Mutating a minibinder against a DUF6916 protein

The target is a DUF6916 domain-containing protein from Skermanella stibiiresistens.

Target sequence: MGVMMICEVVEIDYFQKQIGNIFMAQIGMEQVELRLIRIKEEVRGPRSTRTPFTLTFANPRDDERLERGRYDLVSEEGRKFQEVNLAPQAVRGQIQTYVAFFR

Starting binder sequence: SKSIFINIKGGKGSFEESLKEIKKEIKELEKEKNKYIIIVTTSKGEEKEFKSAKEILDYIKKLRKELKKDDKILLYIIGN

The two are predicted to dock like this:
Amino acid sequence: MGVMMICEVVEIDYFQKQIGNIFMAQIGMEQVELRLIRIKEEVRGPRSTRTPFTLTFANPRDDERLERGRYDLVSEEGRKFQEVNLAPQAVRGQIQTYVAFFR
Amino acid sequence: SKSIFINIKGGKGSFEESLKEIKKEIKELEKEKNKYIIIVTTSKGEEKEFKSAKEILDYIKKLRKELKKDDKILLYIIGN
Repeated sequence: MGVMMICEVVEIDYFQKQIGNIFMAQIGMEQVELRLIRIKEEVRGPRSTRTPFTLTFANPRDDERLERGRYDLVSEEGRKFQEVNLAPQAVRGQIQTYVAFFR
Repeated sequence: SKSIFINIKGGKGSFEESLKEIKKEIKELEKEKNKYIIIVTTSKGEEKEFKSAKEILDYIKKLRKELKKDDKILLYIIGN
């Protein structure tokens, strides 16, 4: 078996084209809208083969909140990202945000 | 509270339309006498907070000149 994650290797360049666009988080039969509002390059560790980065998603609806967990996301273009770990952050203003870290 | 997200378009007339939209949204928010945080962010990770439409418009025009055409600019408004 080759490296499974080749199909799932996520390049920061893709997300840079998606800033401001909606990603749908799948929760069983339901979907939650997450708008990509920030991309941050992180410091590469000595054993890293690529620069890690963090995505910040915003959901402005106060009646929809995600718990920390793994979610399948679908971009506006239909591109699927499986098992994305989303962690809720402290609210900024009145928007709940979620961060996803890509190593 | 209200959250507004405006993708700033880079095409010729589309950029000017985006600036008009930003002015309109800020003006409408001021009518509601609410406190807002206005943030401009880019696909390259630059981010800056603002309190006036003039400062925002000047900054976005500067960013458009400095960024590549493929780079994205997002304005979002967060209510207190």

All structures and binding outcomes here are computed predictions, with no measurements behind them.

Will the target be bound less tightly after mutating binder isoleucine 38 to glycine?

Prediction: No, more tightly. Neither residue at this second-strand position keeps contact with the target, and binder Glu47 loses its salt bridge to target Arg92, so the contacts do not explain the gain. This candidate becomes the template, the design on which further mutations are made.

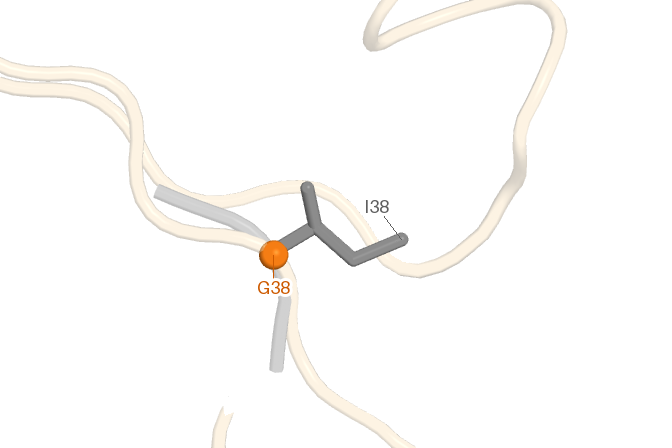
Isoleucine 38 to glycine, with the old residue gray and the new orange; target residues, blue in close-ups, are too distant to appear. Each close-up shows one of several predicted models, with close polar atoms joined by dashes; the discussion ignores those that don't recur across predictions.

What happens to binding if we go with isoleucine 39 to leucine, glutamate 49 to leucine and tyrosine 76 to serine?

Prediction: Binding gets much weaker, and no reliable complex emerges. Leucine cannot keep Glu49's salt bridge to target Arg92, and serine lacks the ring that Tyr76 lays against target Ile37. Either loss could matter, as could the change at 39. The template stays.

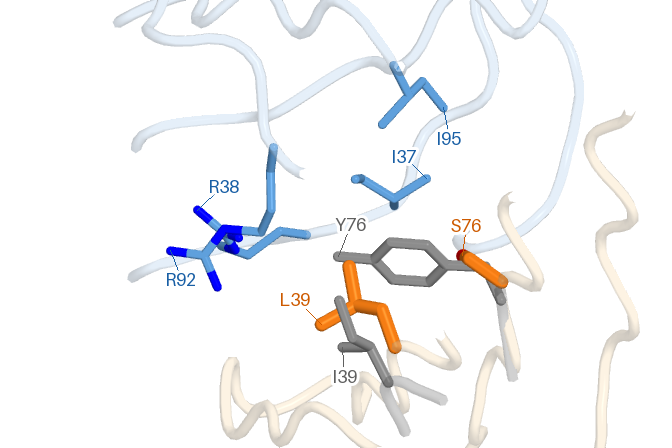
Tyrosine 76 to serine and isoleucine 39 to leucine, with target Ile37, Arg38, Arg92 and Ile95.

Following glutamate 46 to aspartate, lysine 51 to asparagine and glycine 79 to glutamate, how does the candidate compare with the template?

Prediction: It binds better. Binder positions 46 and 51 make no lasting target contact. On the fourth strand, Gly79 only grazes target Gly93, whereas Glu79 and nearby Ile77 both form backbone hydrogen bonds to target Gln94. A better-seated strand may be the reason, though no mutation is tested alone. All three enter the template.

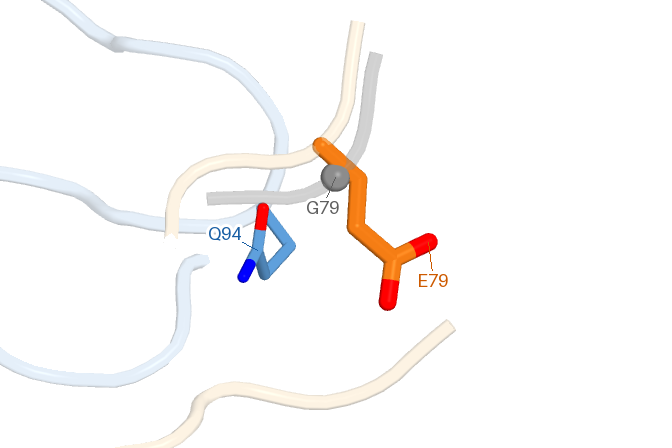
Glycine 79 to glutamate, with target Gln94.

What is the expected outcome of isoleucine 78 to phenylalanine?

Prediction: Probably greatly diminished binding. In the template, fourth-strand Ile78 rests against target Arg92; with phenylalanine, the binder cannot be placed with confidence. The rigid ring may fit that spot poorly, and isoleucine stays.

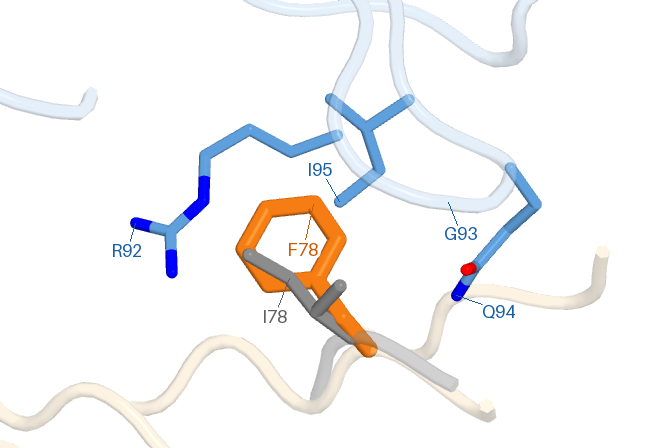
Isoleucine 78 to phenylalanine, overlaid on the template's pose, with target Arg92, Gly93, Gln94 and Ile95.

Is combining isoleucine 4 to serine, threonine 42 to methionine and glutamate 79 to serine harmful or helpful?

Prediction: Very harmful, apparently. In the template, Ile4 brushes target Gln94, Thr42 brushes target Ile19, and Glu79 has its backbone bond to Gln94. The candidate gives no trustworthy complex to show which change matters, and is dropped.

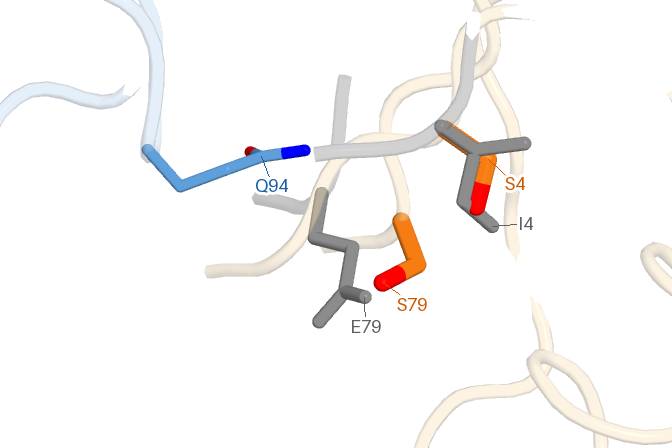
Glutamate 79 to serine and isoleucine 4 to serine, with target Gln94.

Will the target be bound less tightly after phenylalanine 5 to leucine, asparagine 7 to aspartate and tyrosine 76 to tryptophan?

Prediction: Yes, far less tightly, with the binder's placement uncertain. On the first strand, Phe5 covers target Arg35, Ile37, Ala58 and Ile95, while Asn7 hydrogen-bonds to the backbone of target Gly20. Leucine offers less surface, aspartate lacks the amide donor, and tryptophan may crowd Tyr76's site against target Ile37 and Ile95. Any could contribute, and none is kept.

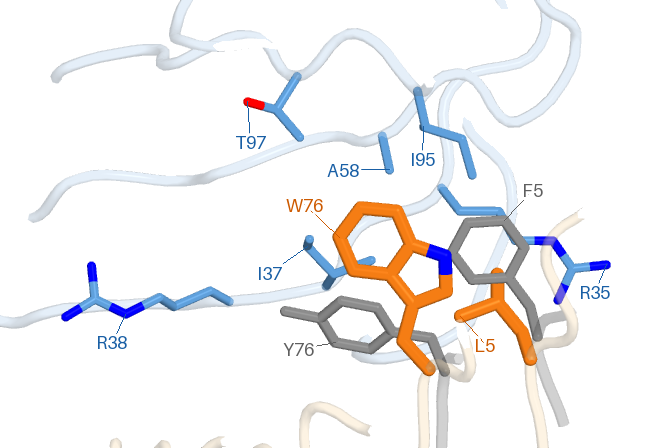
Phenylalanine 5 to leucine and tyrosine 76 to tryptophan, with target Arg35, Ile37, Ala58 and Ile95.

What happens to binding with isoleucine 39 to aspartate?

Prediction: It weakens sharply. Second-strand Ile39 lightly touches target Arg92, so an acid might seem a natural partner, yet no convincing complex forms. Aspartate's poor suitability for strands may play a part. The template is unchanged.

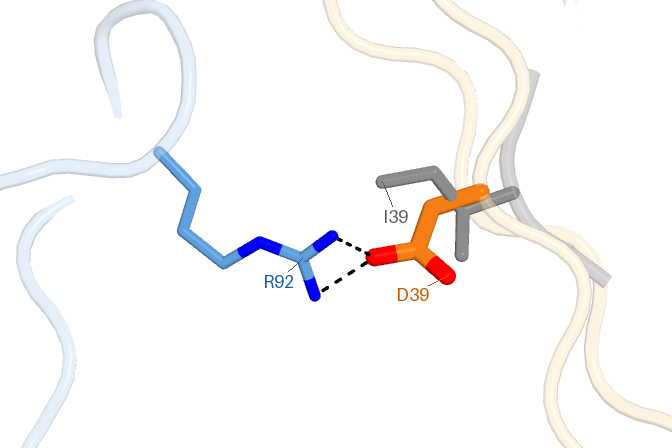
Isoleucine 39 to aspartate, with target Arg92.

Following isoleucine 78 to asparagine, how does the candidate compare with the template?

Prediction: It binds far worse. Asn78 trades packing against target Arg92 for a hydrogen bond to that residue's backbone and contact with target Ile95. Despite some new contacts elsewhere, binder Ile77 and Glu79 lose their bonds to target Gln94, and Asn7 its bond to target Gly20. Isoleucine's shape may help seat the strand, and it is retained.

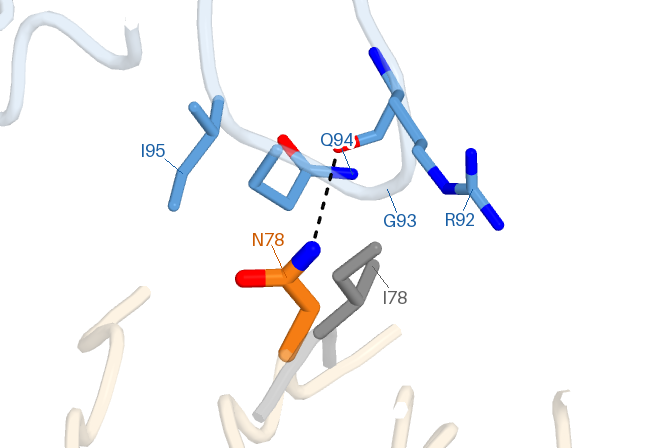
Isoleucine 78 to asparagine, with target Arg92, Gly93, Gln94 and Ile95.

What is the expected outcome of mutating the binder's lysine 2 to asparagine, isoleucine 37 to glutamate and isoleucine 39 to glutamate?

Prediction: Probably diminished binding. Loop position 2 has no steady contact either way. Where the second-strand isoleucines merely skim target Arg92, both glutamates form salt bridges with it, and Glu39 also pairs with target Arg38. However, both backbone bonds to target Gln94 vanish and binder Phe5 leaves target Ile95, which may outweigh the new charge pairs. The template stays.

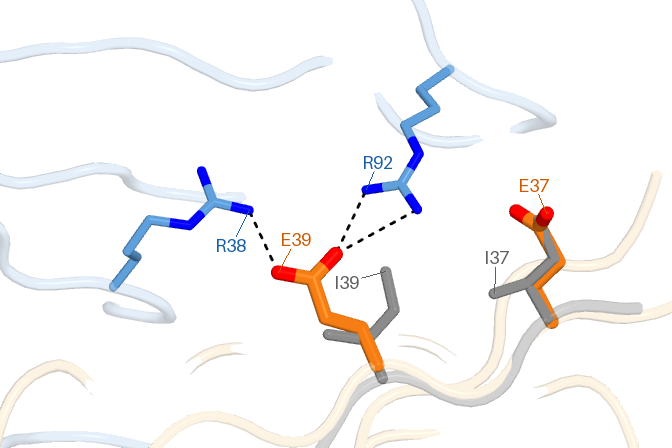
Binder isoleucine 39 to glutamate and isoleucine 37 to glutamate, with target Arg38 and Arg92.

Is valine 40 to isoleucine harmful or helpful?

Prediction: Helpful, apparently. Neither side chain at this second-strand position steadily touches the target, so the contacts offer no explanation. The extra carbon might improve packing within the binder. Ile40 joins the template.

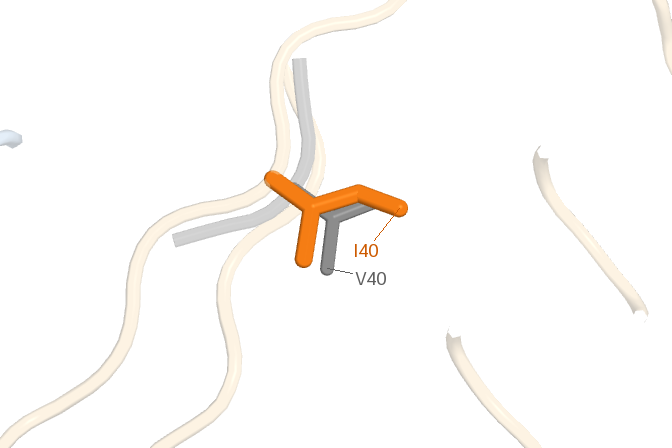
Valine 40 to isoleucine, with no target residue near enough to draw.

Will the target be bound less tightly after tyrosine 76 to histidine?

Prediction: Yes, less tightly. Fourth-strand Tyr76 lies against target Ile37 and Ile95, whereas histidine meets target Arg92 instead. Binder Phe5 loses target Ala58, Thr41 loses its hydrogen bond to the target Ile37 backbone, and Glu49 loses its salt bridge to Arg92. This hydrophobic patch seems to suit tyrosine better than the smaller, more polar ring, so Tyr76 stays.

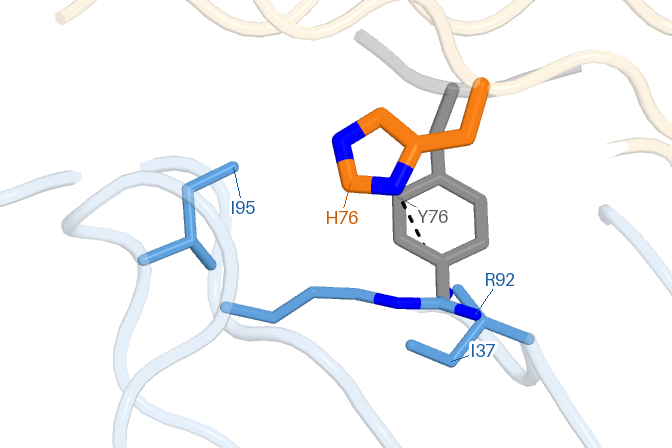
Tyrosine 76 to histidine, with target Ile37, Arg92 and Ile95.

What happens to binding if we go with asparagine 7 to threonine, threonine 41 to tryptophan and lysine 72 to arginine?

Prediction: It gets much weaker. Thr7 loses hold of target Gly20, Trp41 presses on target Ile37 instead of bonding to its backbone, and Arg72 only grazes target Ile19, where lysine lies along both Lys17 and Ile19. The binder shifts, pulling Phe5 off most of its patch. The blame cannot be apportioned, and the candidate is discarded.

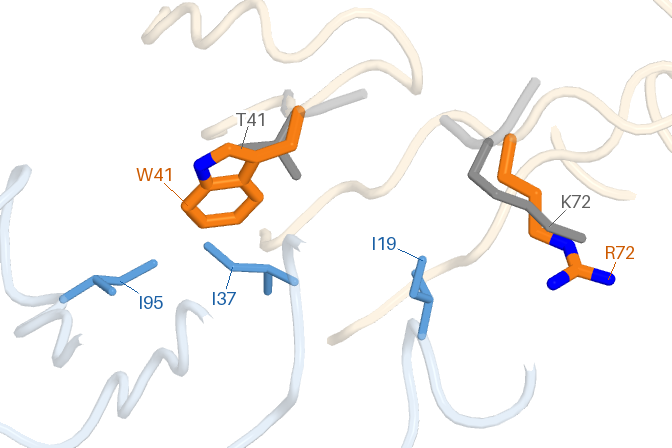
Threonine 41 to tryptophan and lysine 72 to arginine, with the template overlaid on the new pose beside target Ile19, Ile37 and Ile95.

Following serine 43 to arginine, how does the candidate compare with the template?

Prediction: It binds far worse, with no dependable bound arrangement. Small Ser43 sits in a binder loop against target Gln16, where a long, charged side chain may lack room. Serine stays.

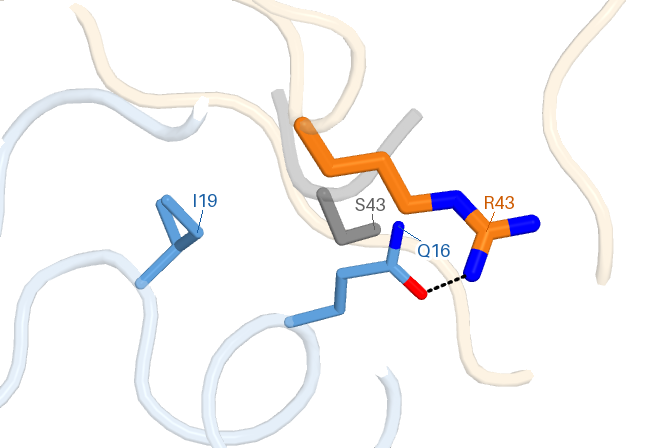
Serine 43 to arginine, with target Gln16 and Ile19.

What is the expected outcome of asparagine 7 to glutamine, leucine 74 to isoleucine and glutamate 79 to aspartate?

Prediction: Probably greatly diminished binding, and the complex is left unresolved. Each mutation preserves chemistry but alters length or branching at a contact: Asn7 with target Gly20, Leu74 with target Gly20 and Ile37, and Glu79 with target Gln94. Geometry seems to matter at one or more of them. None is carried forward.

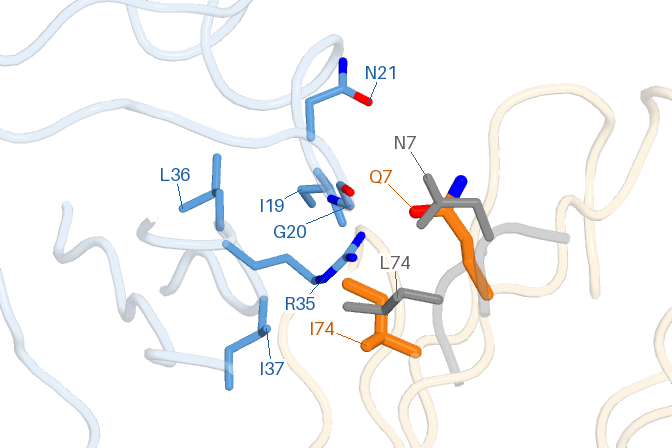
Leucine 74 to isoleucine and asparagine 7 to glutamine, with target Ile19, Gly20, Asn21 and Ile37.

Is combining glutamate 47 to alanine, isoleucine 78 to valine and glutamate 79 to leucine harmful or helpful?

Prediction: Very harmful, apparently, leaving no credible docking. Alanine cannot keep Glu47's salt bridge to target Arg38, valine offers target Arg92 less surface, and leucine puts a hydrophobic group beside target Gln94. Their effects cannot be separated, and the template stays.

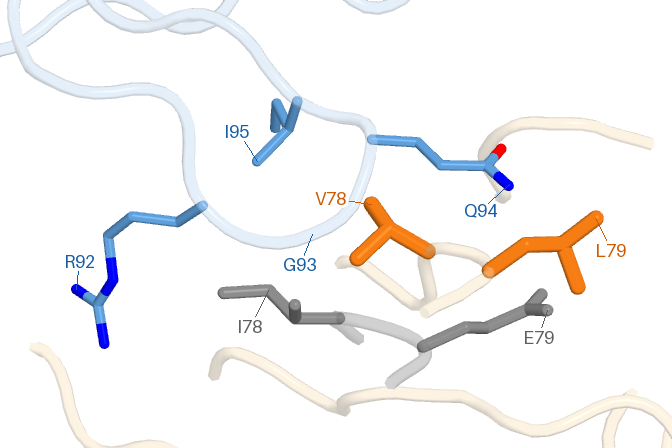
Isoleucine 78 to valine and glutamate 79 to leucine, with target Arg92, Gly93, Gln94 and Ile95.

Will the target be bound less tightly after leucine 74 to isoleucine alone?

Prediction: Yes, far less tightly, and the binder finds no clear placement. Fourth-strand Leu74 nestles against target Gly20 and Ile37, and branching nearer the backbone may spoil that fit. This mutation suffices for a large loss, though that does not clear its two earlier companions. Leucine stays.

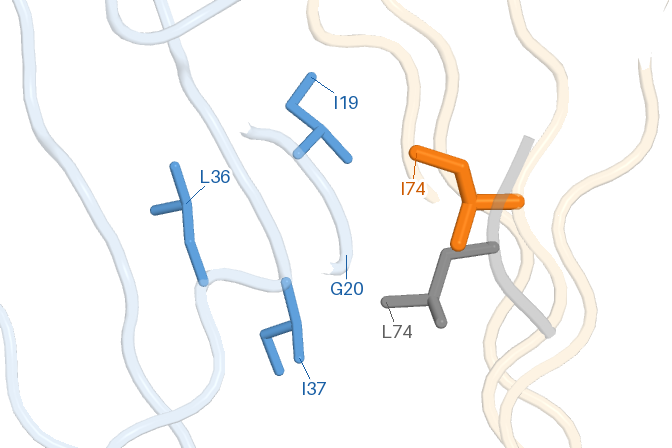
Leucine 74 to isoleucine, with target Ile19, Gly20, Leu36 and Ile37.

What happens to binding with glutamate 47 to aspartate?

Prediction: It gets much weaker. Third-strand Asp47 keeps both the packing and the salt bridge with target Arg38, and binder Phe5 even gains contact with target Pro60, so the contacts do not account for the loss. Glutamate stays.

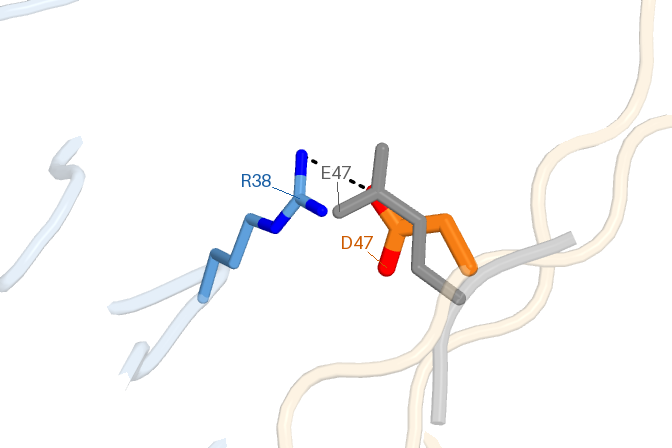
Glutamate 47 to aspartate, with target Arg38.

The best design, predicted to bind far better than the start, carries isoleucine 38 to glycine, valine 40 to isoleucine, glutamate 46 to aspartate, lysine 51 to asparagine and glycine 79 to glutamate. Its interface is modelled with confidence.

Final sequence: SKSIFINIKGGKGSFEESLKEIKKEIKELEKEKNKYIGIITTSKGDEKEFNSAKEILDYIKKLRKELKKDDKILLYIIEN

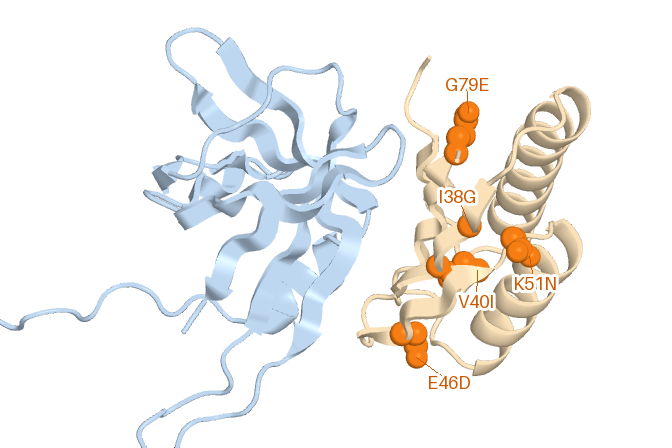
The final complex, with the target pale blue, the binder pale orange and the side chains that differ from the start as orange spheres.

Against this target, the predictions favor aromatic binder residues Phe5 and Tyr76 over target Ile37 and Ile95, flanked by aliphatic Leu74 and Ile78. Around them, binder Asn7 and Thr41 hydrogen-bond to the target backbone, Ile77 and Glu79 make backbone bonds to target Gln94, and Glu47 and Glu49 pair with target Arg38 and Arg92. Small Ser43 and long Lys72 complete the binder's contacts. Several of these positions change only in combination, so their individual needs are less certain.

The predictions also favor Gly38 and Ile40, binder residues outside direct contact. They disfavor bulk at binder position 43, aspartate at 39, histidine at 76, a ring or amide at 78, and new polar contacts that come with losing the bonds to target Gln94. Even conservative swaps at binder Leu74 and Glu47 carry a large predicted cost.